User: The target is a DUF3168 domain-containing protein from an unclassified Caudoviricetes phage. Its site mixes exposed aromatic and proline rings with acidic and basic side chains. How can an 89-residue minibinder cover the greasy parts while accommodating the charges?

Target: MTLEKEIRDLLAPLEMPVAQHVYTGAAERYIVFETMFVPDGYADDNAQYERVLVNLYLHTPMTEDTTKLRRQIQRLCAEHGWPWPSVTDVSSDAVTADGAKRRLLFETQTVLGVEDDGTD

Starting binder: SKEEKIRRGYEDQRERLDKAIKATSEAVKEIDDREEFEQFDKALDFQFDFLDYLLNHSEDPELREDIRELIEELEDHRRNIREEFERRQ

The two are predicted to dock like this:
Amino acid sequence: MTLEKEIRDLLAPLEMPVAQHVYTGAAERYIVFETMFVPDGYADDNAQYERVLVNLYLHTPMTEDTTKLRRQIQRLCAEHGWPWPSVTDVSSDAVTADGAKRRLLFETQTVLGVEDDGTD
Amino acid sequence: SKEEKIRRGYEDQRERLDKAIKATSEAVKEIDDREEFEQFDKALDFQFDFLDYLLNHSEDPELREDIRELIEELEDHRRNIREEFERRQ
């Protein structure tokens, strides 16, 4: 299973579009995710584990109360065994505009192994 | 080199834990159910496991001490969130 599929499956209960890098559809609510493989930490002679940073960007209408969605996303990550995500509101600094989109960044991480056990 | 990778892992984790500690300090106040709290608390295991890995593989005494201090900080934090949850019960 690829990490991208793992992320889509993890977020499937939200029943909203999930796209990597960019969303080009028309939905009012969607998640864009990014992953970053980092070379630090795991340094066994033969260890083939990589830390992967995972950023989830929840987009909603600016006027929407996101409390339930925020908590649901954090819970889904924790149930999957990932650290409880920190959340930052990264909506436009132009808050005086009509507020077309609210944007919340969830930061968490995982580990991918390259050995036989096929870590998920 | 091995020790350089461990040091970078520590530095990155130090920064992420500061954010995680703030986030979980706020989040515990929203958790009412014991089963939910147990999931919330268990999610800290990732950070403990990673720090334990770094500690077990570092040979630099100064870095080992730094890692141990961070583990203690996370242990204190876990204790604090458990106390906050129990106080609200």

Reply: The binder lays two helices across the target's strands, loops and helix, so each swap must suit its local surroundings. All structures and binding outcomes here are computed, with none measured in an assay. Each mutant is compared with the incumbent, the best design so far.

User: Which way does binding move with binder swaps Q39H and A43I?

Reply: Sharply downward, by prediction. In the starting design, Q39 rests against target E79, and binder A43 against target A78. The mutant cannot be placed reliably. Branched isoleucine may crowd the space alanine fills, though histidine could also be responsible.

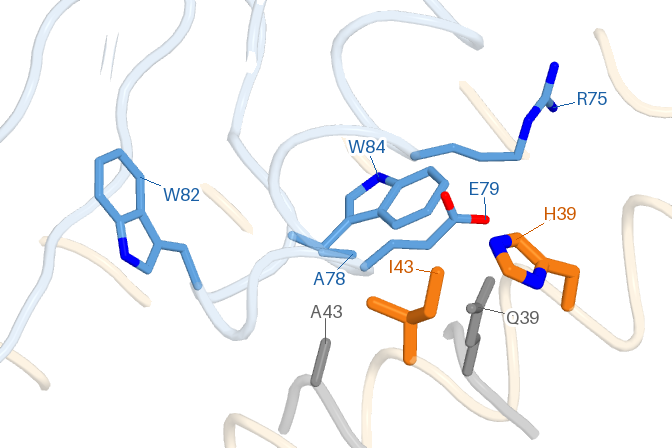
Binder A43I and Q39H near target A78, E79 and W84, with old side chains gray, new ones orange and target residues blue. Only one of the repeated predictions is pictured each time, with dashes for its possible hydrogen bonds; only those that persist from model to model count as bonds in the text.

User: Would K2L with Y53F leave binding unaffected?

Reply: No, predicted binding drops steeply. Binder K2 touches target A43, while Y53 leans on target Y42 and hydrogen bonds to D44 and the A43 backbone. The swaps remove a charge and a hydroxyl, but with no dependable model of the complex, the cause stays open.

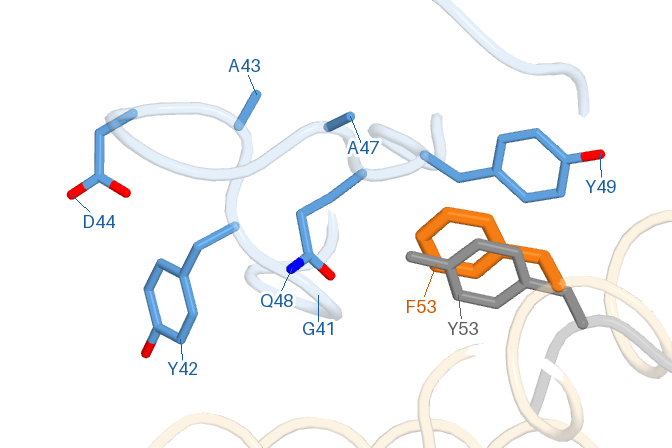
Binder Y53F near target Y42, A43 and D44.

User: Do Q13M and F50W weaken binding?

Reply: No, they are predicted to strengthen it, and this mutant becomes the incumbent. On the first helix, Q13 only grazes target R51 and Q109, whereas methionine settles against R51. On the second, F50 contacts target G41, Y42 and R51; tryptophan reaches D40, Y49, R51 and V111, and hydrogen bonds to D40. Its larger ring and NH plausibly suit this partly polar patch, although the swaps share the credit.

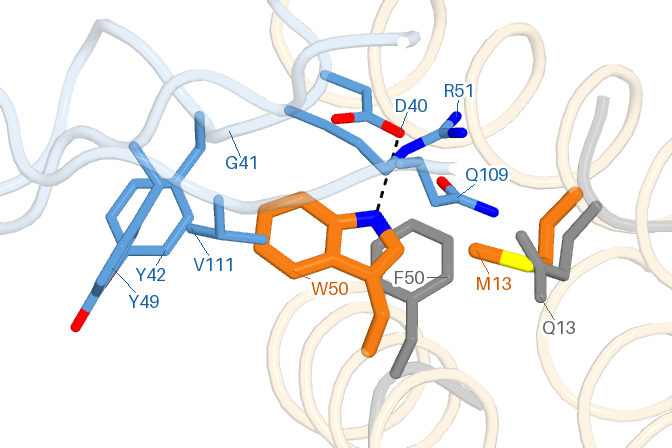
Binder F50W and Q13M near target D40, Y49, R51 and V111.

User: Is the binder stronger or weaker with K5Y and E36Y?

Reply: Much weaker in the prediction, with no convincing bound arrangement. Binder K5 merely brushes the target loop from P39 to G41, but E36 forms salt bridges with target R71 and R75. Tyrosine cannot supply that negative charge, which may explain the loss.

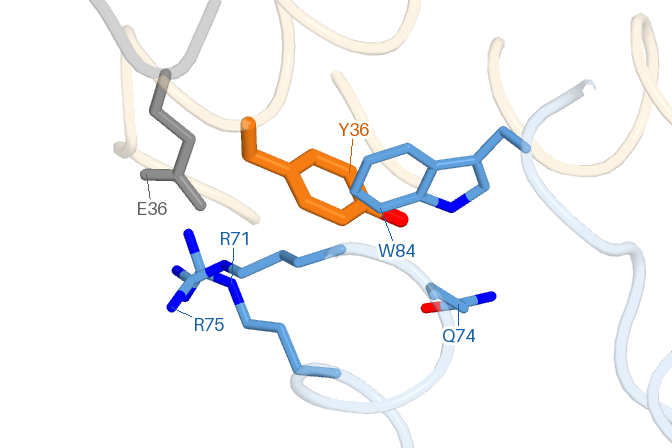
Binder E36Y near target R71 and R75, laid onto the earlier design's pose.

User: What direction does binding take with K19L and A43L?

Reply: Predicted binding deteriorates greatly, and the binder's placement becomes uncertain. Leucine at 19 gives up a salt bridge to target E107. Leucine at 43 adds bulk where alanine sits against target A78 and P83. Either could be costly.

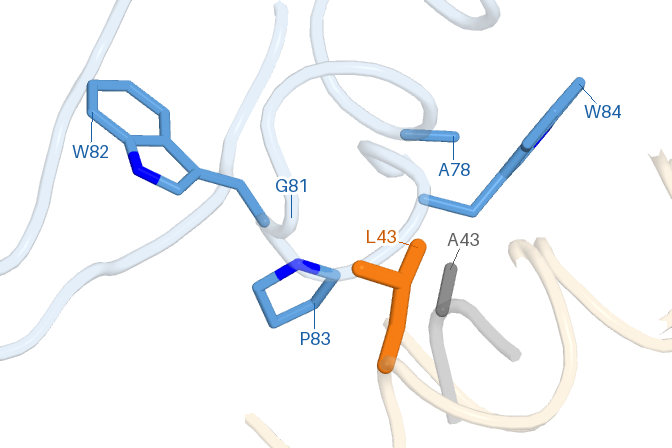
Binder A43L near target A78 and P83.

User: Is binding unchanged by M13S and R16I?

Reply: No, it is expected to fall a long way. Binder M13 lies against target R51. R16 touches target L53 and pairs with E107, though it also sits near the like charge of R51. Both replacements are shorter and might leave this strand surface poorly covered, but no trustworthy structure shows that.

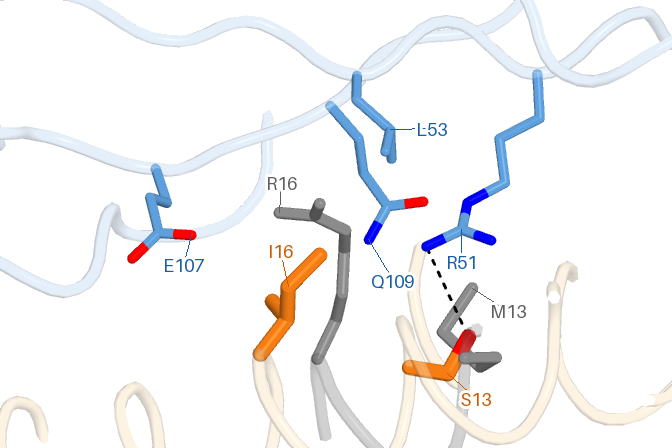
Binder R16I and M13S near target R51, L53 and E107.

User: Do K5L and E36W hurt binding?

Reply: Yes, severely, according to the prediction, which finds no clear fit. Binder K5 has little contact to lose, while tryptophan at 36 again removes the acid facing target R71 and R75. That points toward E36, although position 5 changes both times too.

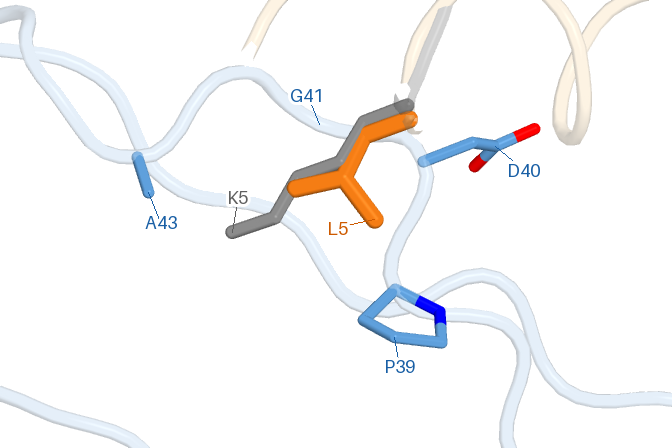
Binder K5L near target P39, D40 and G41, laid onto the earlier design's pose.

User: Do R16L and E36D make a stronger or weaker binder?

Reply: A far weaker one, as modelled, without a reliable bound structure. Leucine cannot keep R16's salt bridge to target E107. Aspartate preserves the charge at 36 but is one carbon shorter, so it may struggle to reach target R71 and R75.

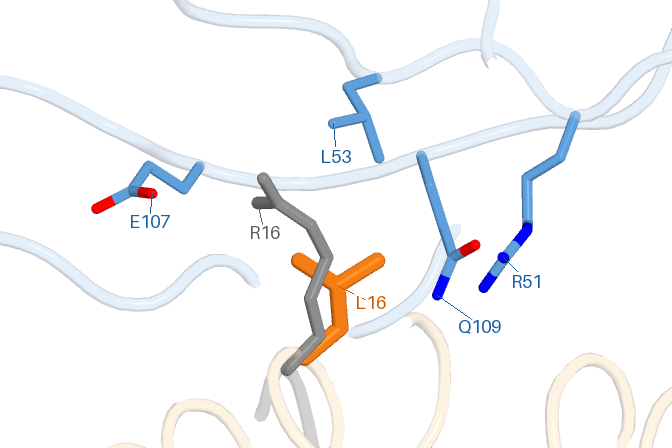
Binder R16L near target R51, L53 and E107.

User: Where does binding go with M13S and A43M?

Reply: Far downward, in the prediction, and the complex is again uncertain. Serine removes most of the side chain touching target R51, and methionine enlarges the one against target A78 and P83. Position 43 seems short of room, though none of its swaps comes alone.

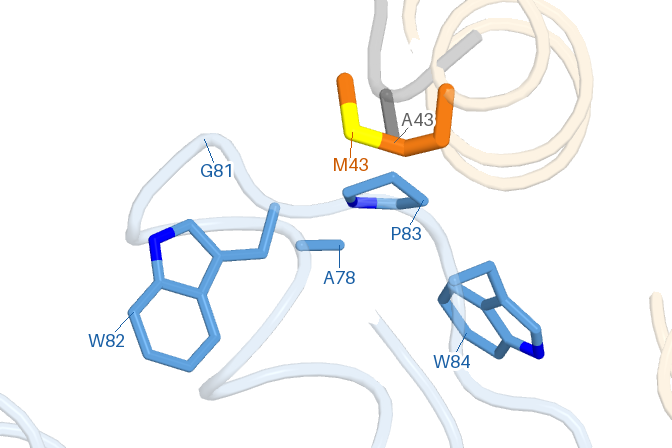
Binder A43M near target A78 and P83.

User: Would D12E and R16F leave binding as it is?

Reply: No, predicted binding rises greatly, making this the incumbent. Glutamate keeps D12's salt bridge to target R51 and extends to V38 and L53. Phenylalanine trades R16's contacts with target L53 and E107 for packing against P83, T108 and Q109. It also removes a positive charge near R51, but so do isoleucine and leucine, so the flat ring's fit or the accompanying glutamate probably matters.

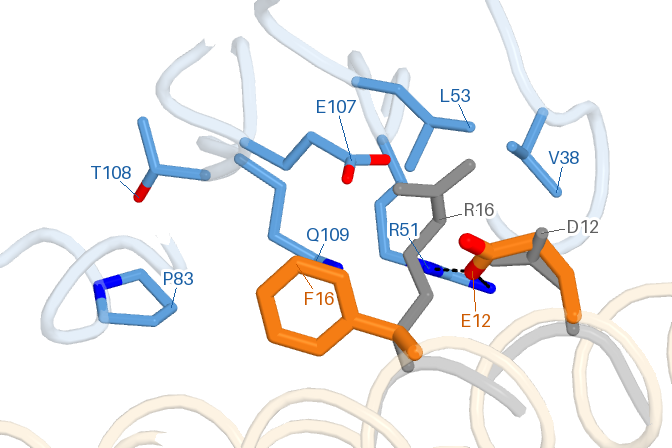
Binder R16F and D12E near target V38, R51, P83 and Q109.

User: Do F16I and F46W weaken binding?

Reply: Yes, the computed loss is large, and no credible pose emerges. Binder F16 and F46 both contact target P83 and Q109, with F46 also covering T110 and V111. Isoleucine lacks a flat face and tryptophan needs more room, so either may disrupt this cluster.

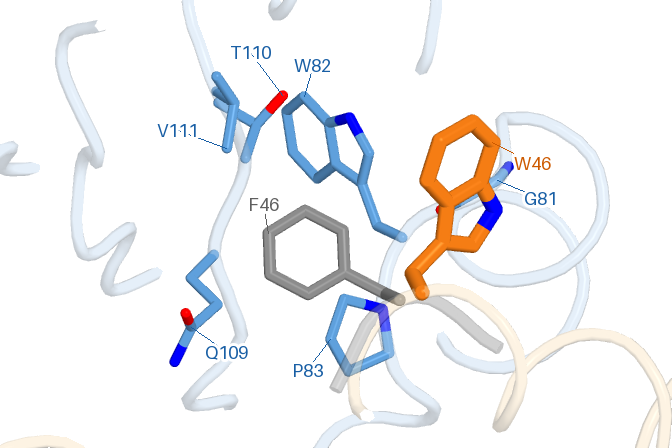
Binder F46W near target P83, Q109, T110 and V111, laid onto the earlier design's pose.

User: Stronger or weaker with T24I and L54V?

Reply: Much weaker, by prediction. Binder T24 touches target W84, and L54 touches target D40. The swaps look modest, yet the mutant has no dependable placement, and these contacts do not explain why.

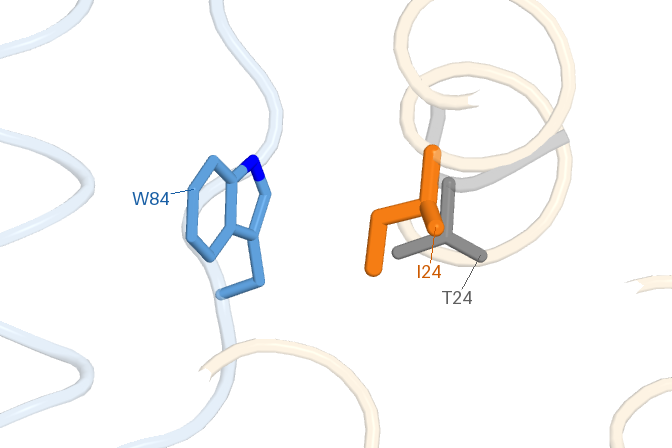
Binder T24I beside target W84, laid onto the earlier design's pose.

User: How does binding respond to E12V and F16R?

Reply: It deteriorates markedly in the model, and the binder shifts. Valine touches target R51 but loses the salt bridge and the contacts with V38 and L53. Arginine keeps only Q109 from phenylalanine's target patch, and binder K19 loses its pairing with target E107. Both swaps plausibly loosen the first helix.

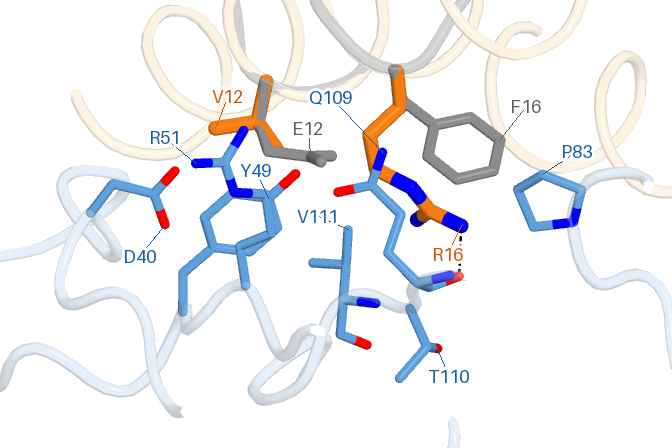
Binder F16R and E12V near target R51, P83 and Q109, with the old binder laid onto the new pose.

User: Is binding indifferent to E30I and F46L?

Reply: No, it is predicted to drop heavily. Isoleucine exchanges E30's salt bridge with target R70 for simple contact with R71, and binder E36 loses its bridge to R71. Leucine retains F46's target partners, P83, Q109, T110 and V111. The lost charge pairs are the visible damage, though leucine may also fill the space less well.

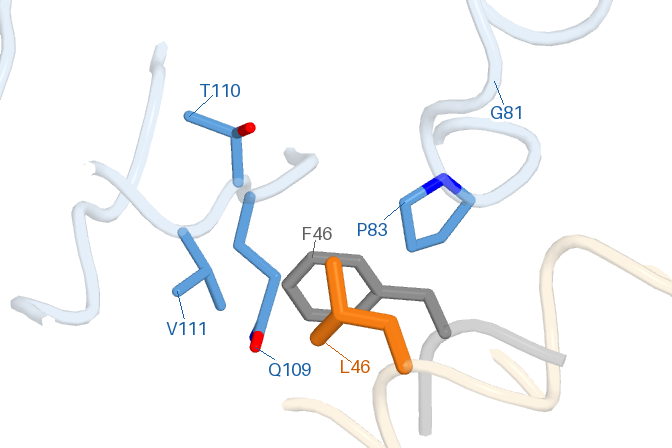
Binder F46L near target P83, Q109, T110 and V111.

User: Do A20N and Y53F weaken binding?

Reply: No, the prediction is stronger binding, and this mutant takes over as incumbent. Binder A20 has no consistent target contact, whereas asparagine hydrogen bonds to the backbone of target W84. Phenylalanine gives up Y53's hydrogen bonds to the target G41 and A43 backbone but stays against G41 and Y49. Binder E12 also loses its salt bridge to target R51. The new bond at 20 may outweigh these losses, and the hydroxyl at 53 appears dispensable in this background.

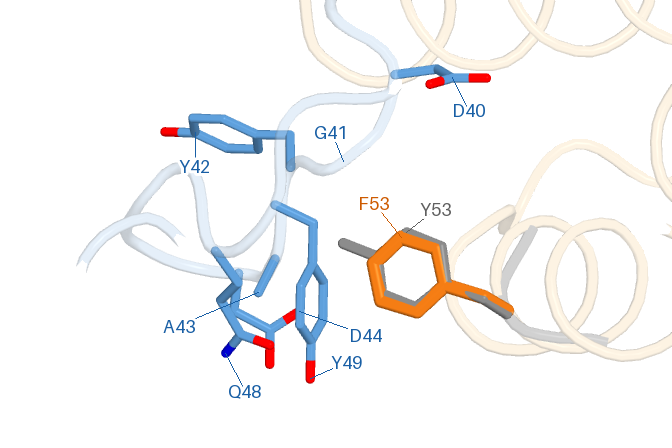
Binder Y53F near target G41, A43 and Y49.

User: Would you call the binder stronger or weaker with M13Q and W50R?

Reply: Neither; predicted binding is comparable, so the incumbent stays. M13 by now only skims target R51 and Q109, while glutamine hydrogen bonds to both. Arginine loses W50's contacts with target D40 and G41, but still lies along Y49, R51 and V111 and hydrogen bonds to Y49. The gains may offset the losses.

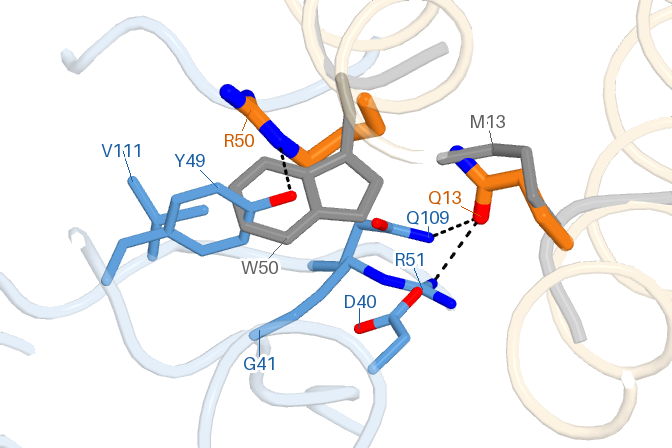
Binder W50R and M13Q near target D40, Y49, R51 and Q109.

User: Which way do E36D and F46Y move binding?

Reply: Steeply downward, as computed, leaving no reliable pose. Aspartate again shortens the acid facing target R71 and R75. Tyrosine adds a hydroxyl where F46 meets target P83 and V111, and burying it could be costly.

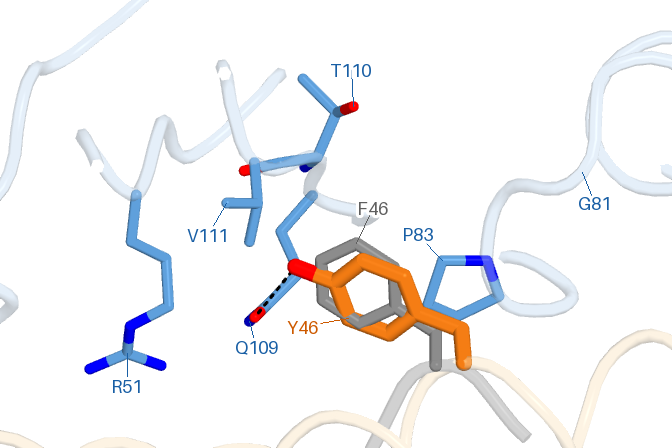
Binder F46Y near target P83, Q109 and V111.

User: Would Q39E and F40R leave binding untouched?

Reply: No, a large drop is predicted, with the binder's position unresolved. Q39 lies against target A78 and E79, so glutamate could repel E79. Arginine replaces the ring contacting target W84 and brings positive charge toward an arginine-rich helix. Neither effect is isolated.

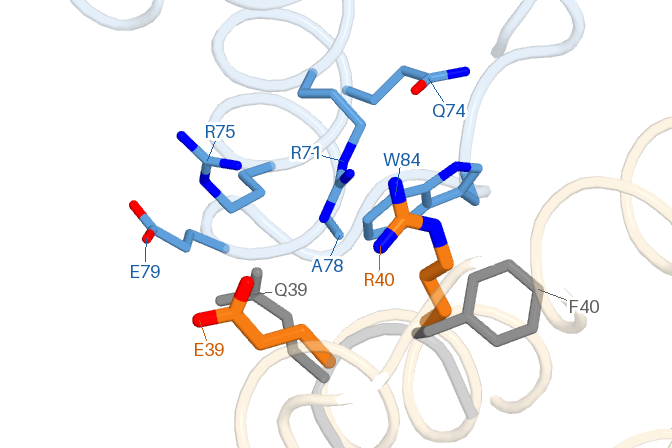
Binder Q39E and F40R near target R75, E79 and W84, laid onto the earlier design's pose.

User: Which design is best overall, and what does this target want?

Reply: The best carries D12E, Q13M, R16F, A20N, F50W and Y53F. It has a confidently modelled interface and is predicted to bind far better than the start.

Final binder: SKEEKIRRGYEEMREFLDKNIKATSEAVKEIDDREEFEQFDKALDFQFDWLDFLLNHSEDPELREDIRELIEELEDHRRNIREEFERRQ

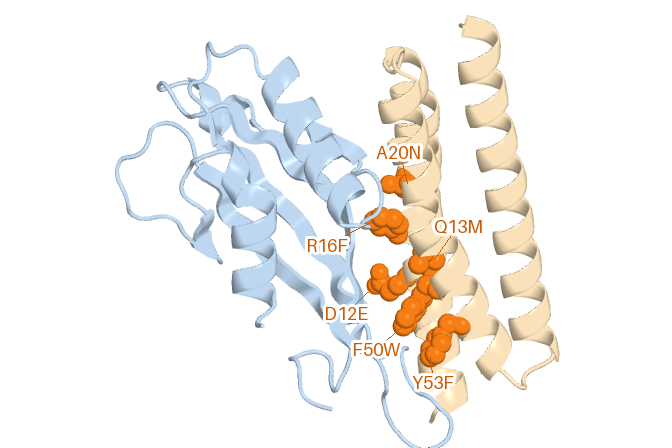
The final complex, with the target pale blue, the binder pale orange and side chains that differ from the start as orange spheres.

The predictions favor phenylalanines at binder positions 16 and 46 against target P83 and Q109, with F40 and T24 against target W84 and asparagine at 20 bonding to its backbone. Around these, they favor glutamates at 30 and 36 facing target R70, R71 and R75, lysine at 19 facing target E107, and glutamate at 12 reaching target V38. Position 50 suits a long side chain with a hydrogen bond donor, 13 accepts methionine or glutamine, and 53 can do without a hydroxyl.

They disfavor enlarging binder A43, shortening or neutralizing E36, replacing F16 or F46, and shrinking 13 to serine. Because every swap comes paired with another, each of these preferences is an inference.